# Tuning a nanobody against a Moraxella PIN domain

The target was a PIN domain from Moraxella: MAYLLDTHIVLWLNYEPHKITYELEQILLNKNHKIYFSSVNIWEVAIKSKLDKLDIVGANPKGLYDDLLDGGYDELAVLSKHCIQ

The starting binder was this nanobody: QVQLVESGGGLVQAGGSLRLACIASGRTRILKFMAWFRQAPGKEREFVAAITWLAGTTYYGESVKGRFTISRDNAKNTVYLQMNRLKPEDTAVYFCAARKNLRGISLGPEEFDFWGQGTQVTVSS

In silico complex, binder last:
Amino acid sequence: MAYLLDTHIVLWLNYEPHKITYELEQILLNKNHKIYFSSVNIWEVAIKSKLDKLDIVGANPKGLYDDLLDGGYDELAVLSKHCIQ
Amino acid sequence: QVQLVESGGGLVQAGGSLRLACIASGRTRILKFMAWFRQAPGKEREFVAAITWLAGTTYYGESVKGRFTISRDNAKNTVYLQMNRLKPEDTAVYFCAARKNLRGISLGPEEFDFWGQGTQVTVSS
Repeated sequence: MAYLLDTHIVLWLNYEPHKITYELEQILLNKNHKIYFSSVNIWEVAIKSKLDKLDIVGANPKGLYDDLLDGGYDELAVLSKHCIQ
Repeated sequence: QVQLVESGGGLVQAGGSLRLACIASGRTRILKFMAWFRQAPGKEREFVAAITWLAGTTYYGESVKGRFTISRDNAKNTVYLQMNRLKPEDTAVYFCAARKNLRGISLGPEEFDFWGQGTQVTVSS
């Protein structure tokens, strides 16, 4: 199974772990699942940070990216065809 | 850069209780699992208990199930091991360990990235 994390989930994983449910944790724990984040996640955080609308203390796009790679999540390259679907 | 410091070890009579603590410091945001292992002289490190940092799911080694309880305080970056009904066979150095990768439920010592220095627990008859 392959999963693409949305932006608020990647923020929860790294800055608000108490928001992660048991069910979501079980999905993340299963190593037969391929867990991805995307440049869209990072871009959305960067835009919110620039507009001063990022509500999580200490969160920033560079720190989030580094933490996701350290956590063993794979970055999914976004192609134009992925955006059209 | 994560440091783990154990405390609470000591000498206790069989049947007694001890509570170990492990305080994490540094870049603790990346931690996803914390665990206790133990090692008696001449033996390999043995898994004791683990807890996930996200949802708090717990795992126990068969020899301690029902007697030991792992818990956490995320605000203090601390994991505890409550050890009840201690036996001489529980005598060991107890190590705190942490893992930054959440993938998989394999909990061997090779899966853990950060280790404390250990705290001695001695159970006398």

The site was largely helical, with a hydrophobic patch (target Leu13, Pro17, Ile20, Leu28 and Leu29) and acidic side chains (target Glu25, Asp67 and Asp70). All three nanobody binding loops, CDR1 to CDR3, reached it.

All structures and binding effects here were inferred by computation, not observed. Numbering runs sequentially along each chain, without an antibody scheme, and residues are the nanobody's unless assigned to the target.

## Leu54→Phe

We begin in CDR2, where phenylalanine replaced a leucine resting on target Leu13, Pro17 and Ile20. The variant ranked about level with the start and was not kept. The ring met the same three residues, apparently adding little.

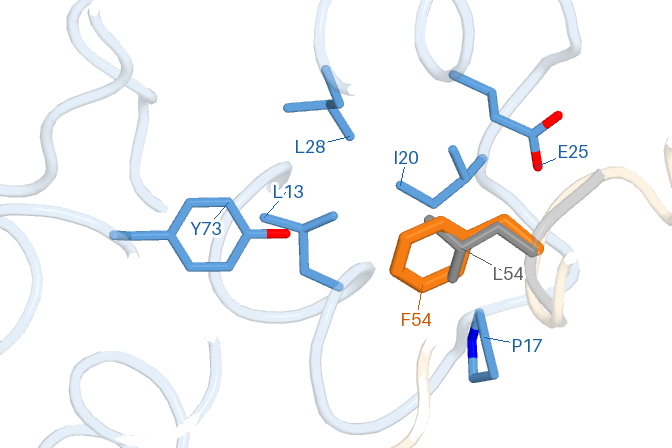
Leu54→Phe, with the old side chain gray, the new one orange, and target residues, including Leu13, Pro17 and Ile20, blue. Throughout, dashed lines are the polar contacts of just the one model drawn; the text follows the consensus of the predictions, so the two can differ.

## Thr52→Lys and Asn101→Asp

Thr52 in CDR2 hydrogen-bonded to target Glu25, while Asn101 in CDR3 grazed target Gly71 and Gly72. Together, the mutations were expected to reduce affinity sharply. No reliable binding pose emerged. Lysine may have been too long, or aspartate repelled by the acidic surface, but neither was tested alone.

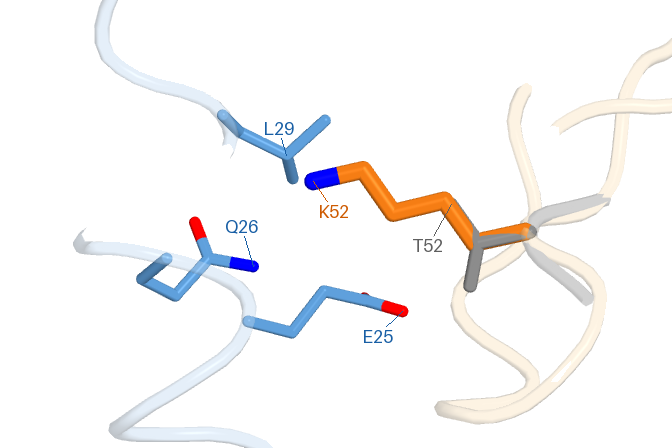
Thr52→Lys, laid onto the earlier design's pose, beside target Glu25, Gln26 and Leu29.

## Lys32→Glu and Phe33→Leu

In CDR1, Lys32 brushed target Leu13, Asn14 and Tyr73, and Phe33 leaned on target Leu29. This variant ranked lower than the start and could not be placed with confidence. Adding negative charge near an acidic site was one possible cause.

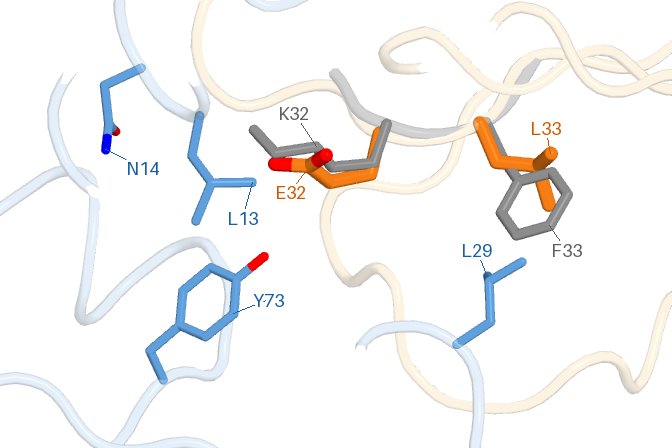
Lys32→Glu and Phe33→Leu with target Leu13, Asn14, Leu29 and Tyr73.

## Leu102→Ile

This mutation moved the branch point of a CDR3 side chain lying against target Leu28 and Leu29. It was expected to enhance affinity, and the variant became the best design so far. Isoleucine kept both contacts, reached target Tyr73 and formed a main-chain hydrogen bond with target Gly71. Nearby, Lys100 gained a salt bridge to target Asp70. Branching close to the backbone may have favored a better-fitting loop shape.

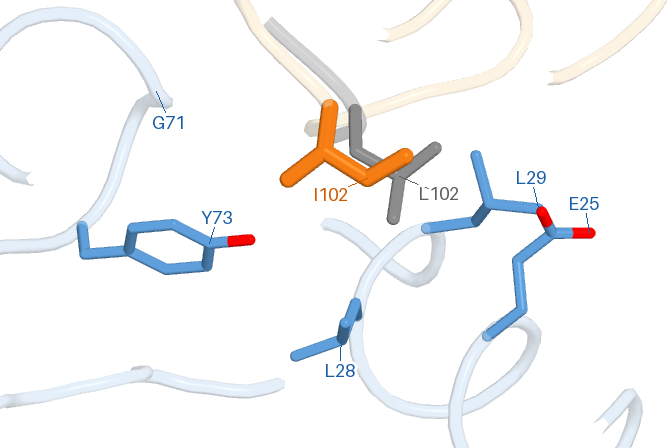
Leu102→Ile with target Leu28, Leu29, Gly71 and Tyr73.

## Phe33→Ile and Leu54→Phe

With Ile102 in place, the next mutations altered Phe33, against target Leu29, and Leu54, against target Leu13, Pro17 and Ile20. The pair ranked higher and was carried forward. Ile33 only skimmed target Leu29, while Phe54 added target Glu25 and Leu28 to the old contacts. Because Leu54→Phe had been neutral earlier, any benefit from the ring may have depended on Ile33 or Ile102.

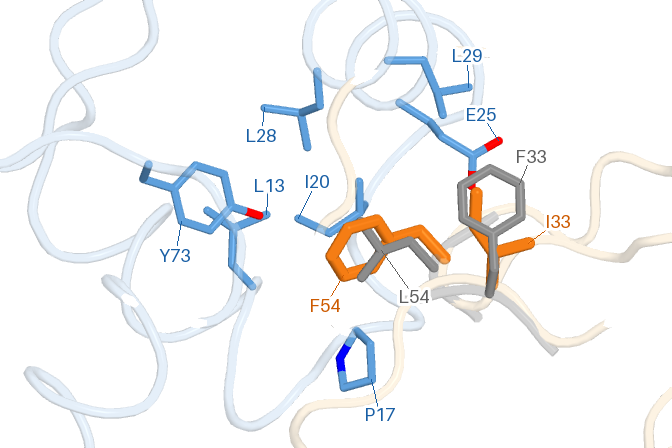
Phe33→Ile and Leu54→Phe with target Leu13, Pro17, Ile20, Glu25, Leu28 and Leu29.

## Ile105→Phe

Ile105 in CDR3 only just reached target Leu29. A ring here was expected to reduce affinity. Phenylalanine did settle against that leucine, but Lys100 lost its packing against target Asp70, and Arg103 traded packing on target Leu28 for target Ile35. The extra bulk perhaps displaced the loop.

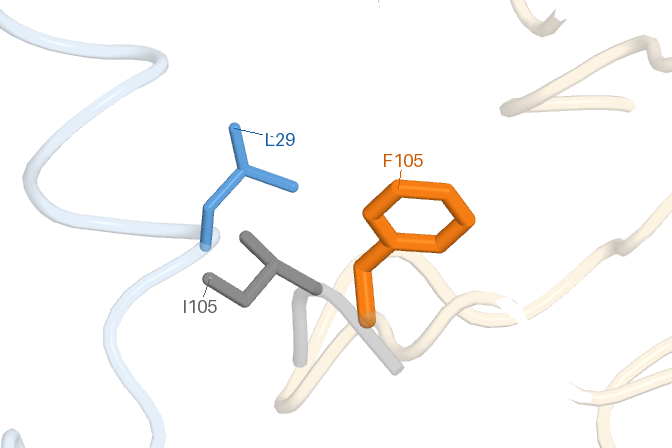
Ile105→Phe beside target Leu29.

## Ala55→Asn

Back in CDR2, Ala55 sat against target Tyr22 and Glu25, with its backbone hydrogen-bonded to the latter. The variant ranked lower than the best design so far. Asparagine kept those contacts and added hydrogen bonds to the backbone of target Ile20 and Thr21, so the contacts did not explain the drop.

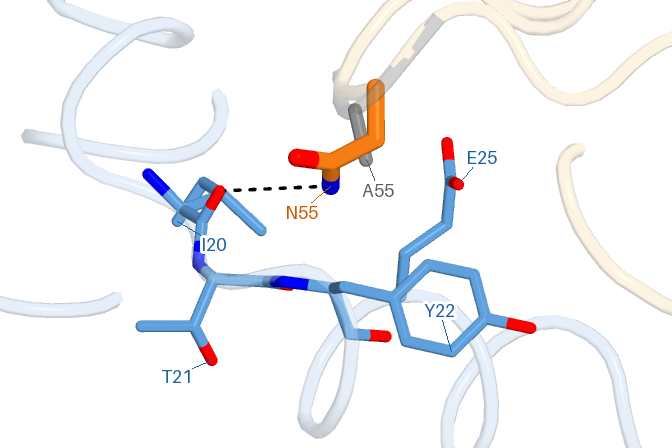
Ala55→Asn with target Ile20, Thr21, Tyr22 and Glu25.

## Tyr59→Phe and Ile102→Val

Tyr59 in CDR2 grazed target Leu29, whereas Ile102 nestled against target Leu28, Leu29 and Tyr73. Trimming both was expected to reduce affinity. Phe59 made no lasting contact, and Val102 kept its main-chain bond but lost target Leu29. Valine may have been too short, although the missing tyrosine hydroxyl could also have mattered.

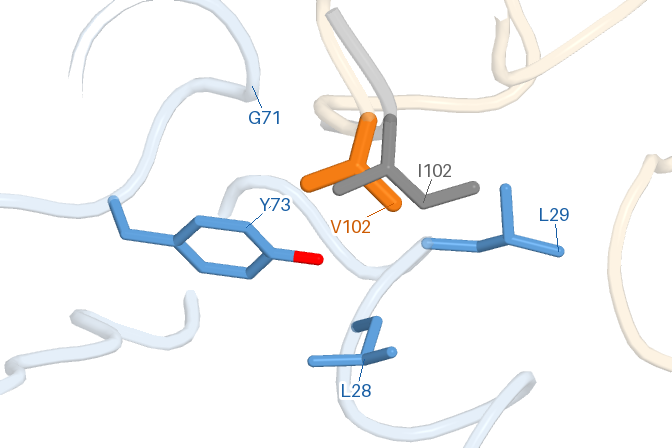
Ile102→Val with target Leu28, Leu29, Gly71 and Tyr73.

## Asn101→Leu

Here a hydrophobic side chain replaced an amide that lightly touched target Asp70, Gly71 and Gly72. The variant ranked far lower. Leucine rested on target Gly72, but its neighbors suffered: Lys100 lost its salt bridge, Ile102 its bond to target Gly71, and Arg103 its hydrogen bond to the backbone of target Leu28. Asparagine probably helped organize CDR3 despite making little contact itself.

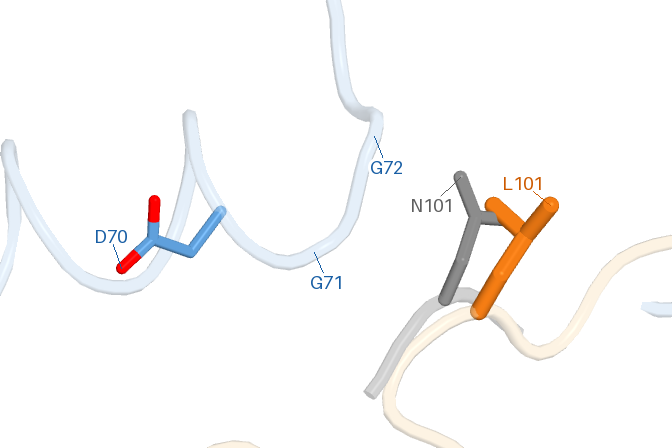
Asn101→Leu with target Asp70, Gly71 and Gly72.

## Arg27→Trp and Gly104→Leu

Arg27 in CDR1 formed salt bridges with target Asp67 and Asp70, and Gly104 in CDR3 shared a main-chain hydrogen bond with target Leu29. The combination ranked lower. Tryptophan merely brushed target Val57, Gly58 and Asp67, and Arg29 also lost its bridge to that aspartate. Leu104 kept the main-chain bond and added packing. Lost charge pairing was a plausible cause, but so was sacrificing glycine's flexibility.

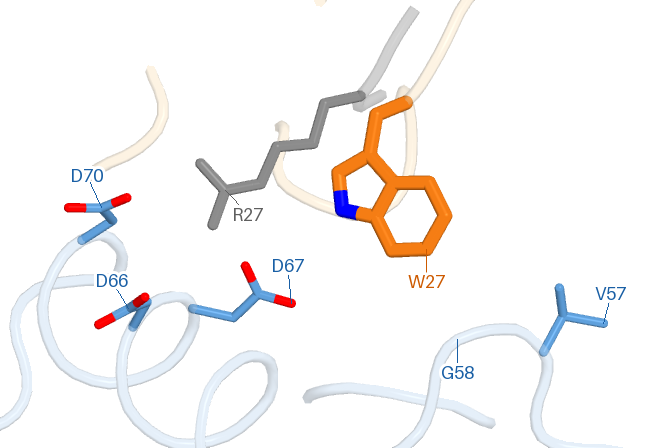
Arg27→Trp with target Val57, Gly58, Asp67 and Asp70.

## Ile30→Leu

Ile30 in CDR1 lay against target Asp67. Its isomer was expected to enhance affinity and joined the best design so far. Yet leucine hardly touched that aspartate, and two salt bridges disappeared, from Arg27 to target Asp70 and from Arg29 to target Asp67. The contacts left this gain unexplained.

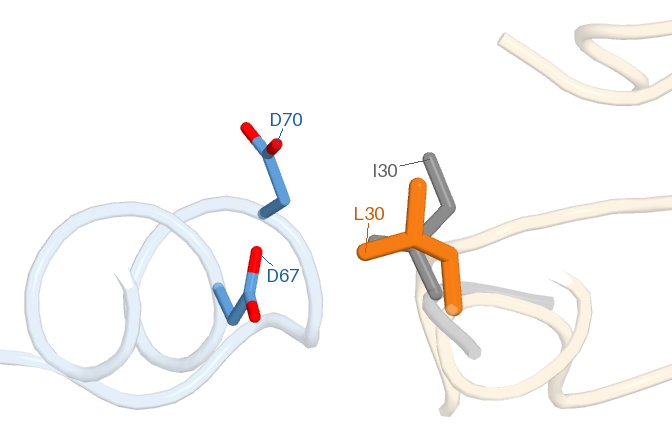
Ile30→Leu with target Asp67 and Asp70.

## Arg29→Leu and Arg103→Lys

Arg29 rested on target Tyr15, while Arg103 hydrogen-bonded to the backbone of target Leu28, Asn30 and His33. Replacing both was expected to reduce affinity greatly. Leu29 touched target Tyr15 and Pro17. Lys103 abandoned all three bonds for one to target Gly72 and a salt bridge with target Asp74. Its single amine likely could not replace arginine's broad array of hydrogen-bond donors, though neither mutation was isolated.

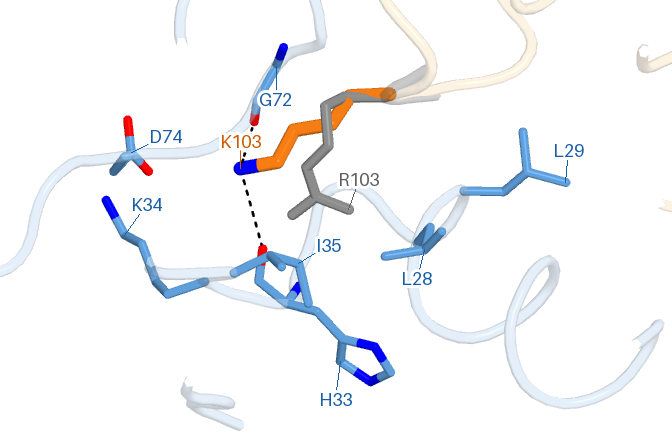
Arg103→Lys with target Leu28, His33, Gly72 and Asp74.

## Asn101→Arg and Gly104→Ile

Asn101 still skimmed target Asp70 through Gly72, and Gly104 still bonded to target Leu29. This variant ranked lower. Arg101 packed against target Gly72 and Ile104 against target Leu29, but the bonds from Ile102 to target Gly71 and from Arg103 to target Leu28 vanished. Asn101→Leu had broken the same bonds, again suggesting a structural role for asparagine, although Ile104 may have contributed.

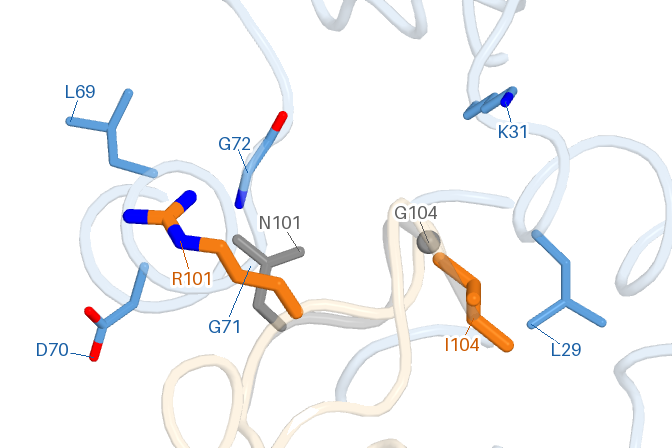
Asn101→Arg and Gly104→Ile with target Leu29, Asp70, Gly71 and Gly72.

## Met34→Ser and Leu107→Phe

Neither Met34 in CDR1 nor Leu107 in CDR3 touched the target consistently. The variant ranked higher and became the best design so far. The new side chains made no steady contact either, but Arg29 now reached target Asn14 and Ile105 settled onto target Leu29. One or both mutations may have acted indirectly, by repositioning the loops.

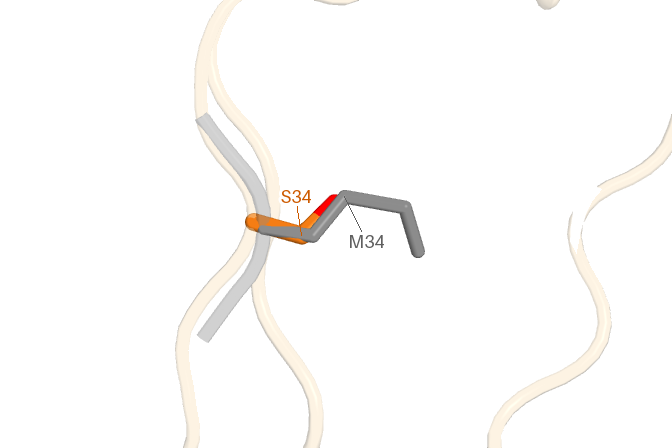
Met34→Ser, with no target residue close enough to be drawn.

## Ala55→Arg

A long, charged side chain next replaced the alanine beside target Tyr22 and Glu25. Predicted affinity was essentially unchanged, so alanine stayed. Arginine added contact with target Thr21 and hydrogen bonds to the backbone of target His18 and Ile20. As with asparagine, the new bonds brought no gain, perhaps because polar groups must shed water to form them.

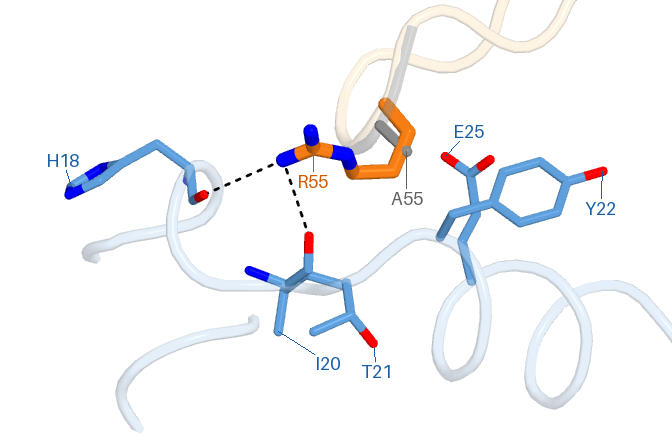
Ala55→Arg with target His18, Ile20, Thr21, Tyr22 and Glu25.

## Thr57→Asn and Ile102→Phe

Thr57 in CDR2 hydrogen-bonded to target Glu25, and Ile102 touched target Leu28, Leu29 and Tyr73. The pair was expected to reduce affinity. Asn57 lost the hydrogen bond, Phe102 exchanged target Tyr73 for target Glu25, and Phe54 lost target Glu25 and Leu28. The two rings may have competed for space, though the missing bond could equally have been responsible.

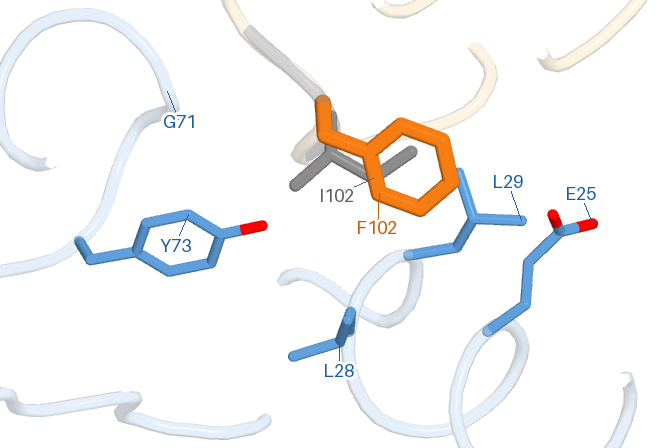
Ile102→Phe with target Glu25, Leu28, Leu29, Gly71 and Tyr73.

## The final design and what this target wanted

The overall best design carried Ile30→Leu, Phe33→Ile, Met34→Ser, Leu54→Phe, Leu102→Ile and Leu107→Phe. It ranked far higher than the start and had a confidently predicted interface.

Its sequence was: QVQLVESGGGLVQAGGSLRLACIASGRTRLLKISAWFRQAPGKEREFVAAITWFAGTTYYGESVKGRFTISRDNAKNTVYLQMNRLKPEDTAVYFCAARKNIRGISFGPEEFDFWGQGTQVTVSS

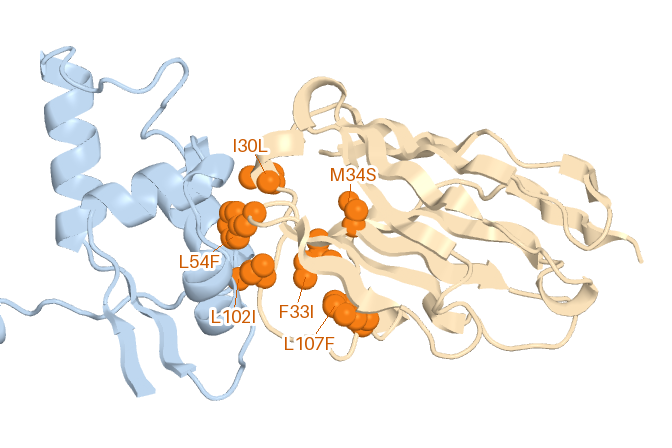
The final complex, with the target pale blue, the binder pale orange and side chains that differ from the start as orange spheres.

The predictions favored closely fitted hydrophobic side chains: Phe54 on the patch around target Leu13, Pro17 and Ile20, and Ile102 against target Leu28, Leu29 and Tyr73. Around these, they favored short hydroxyl side chains at 52 and 57 for target Glu25, arginine at 103 for the target's backbone, and asparagine at 101 with glycine at 104, probably to shape CDR3. Alanine sufficed at 55. Arg27, Arg29 and Lys100 supplied positive charge for target Asp67 and Asp70, although not every salt bridge appeared essential.

The predictions argued against replacing Asn101, placing phenylalanine at 105 or putting asparagine at 55. With less certainty, because the mutations came in pairs, they also disfavored adding acidic residues, resizing Ile102 and removing the interface arginines. Extra contacts seldom paid when neighboring residues lost theirs.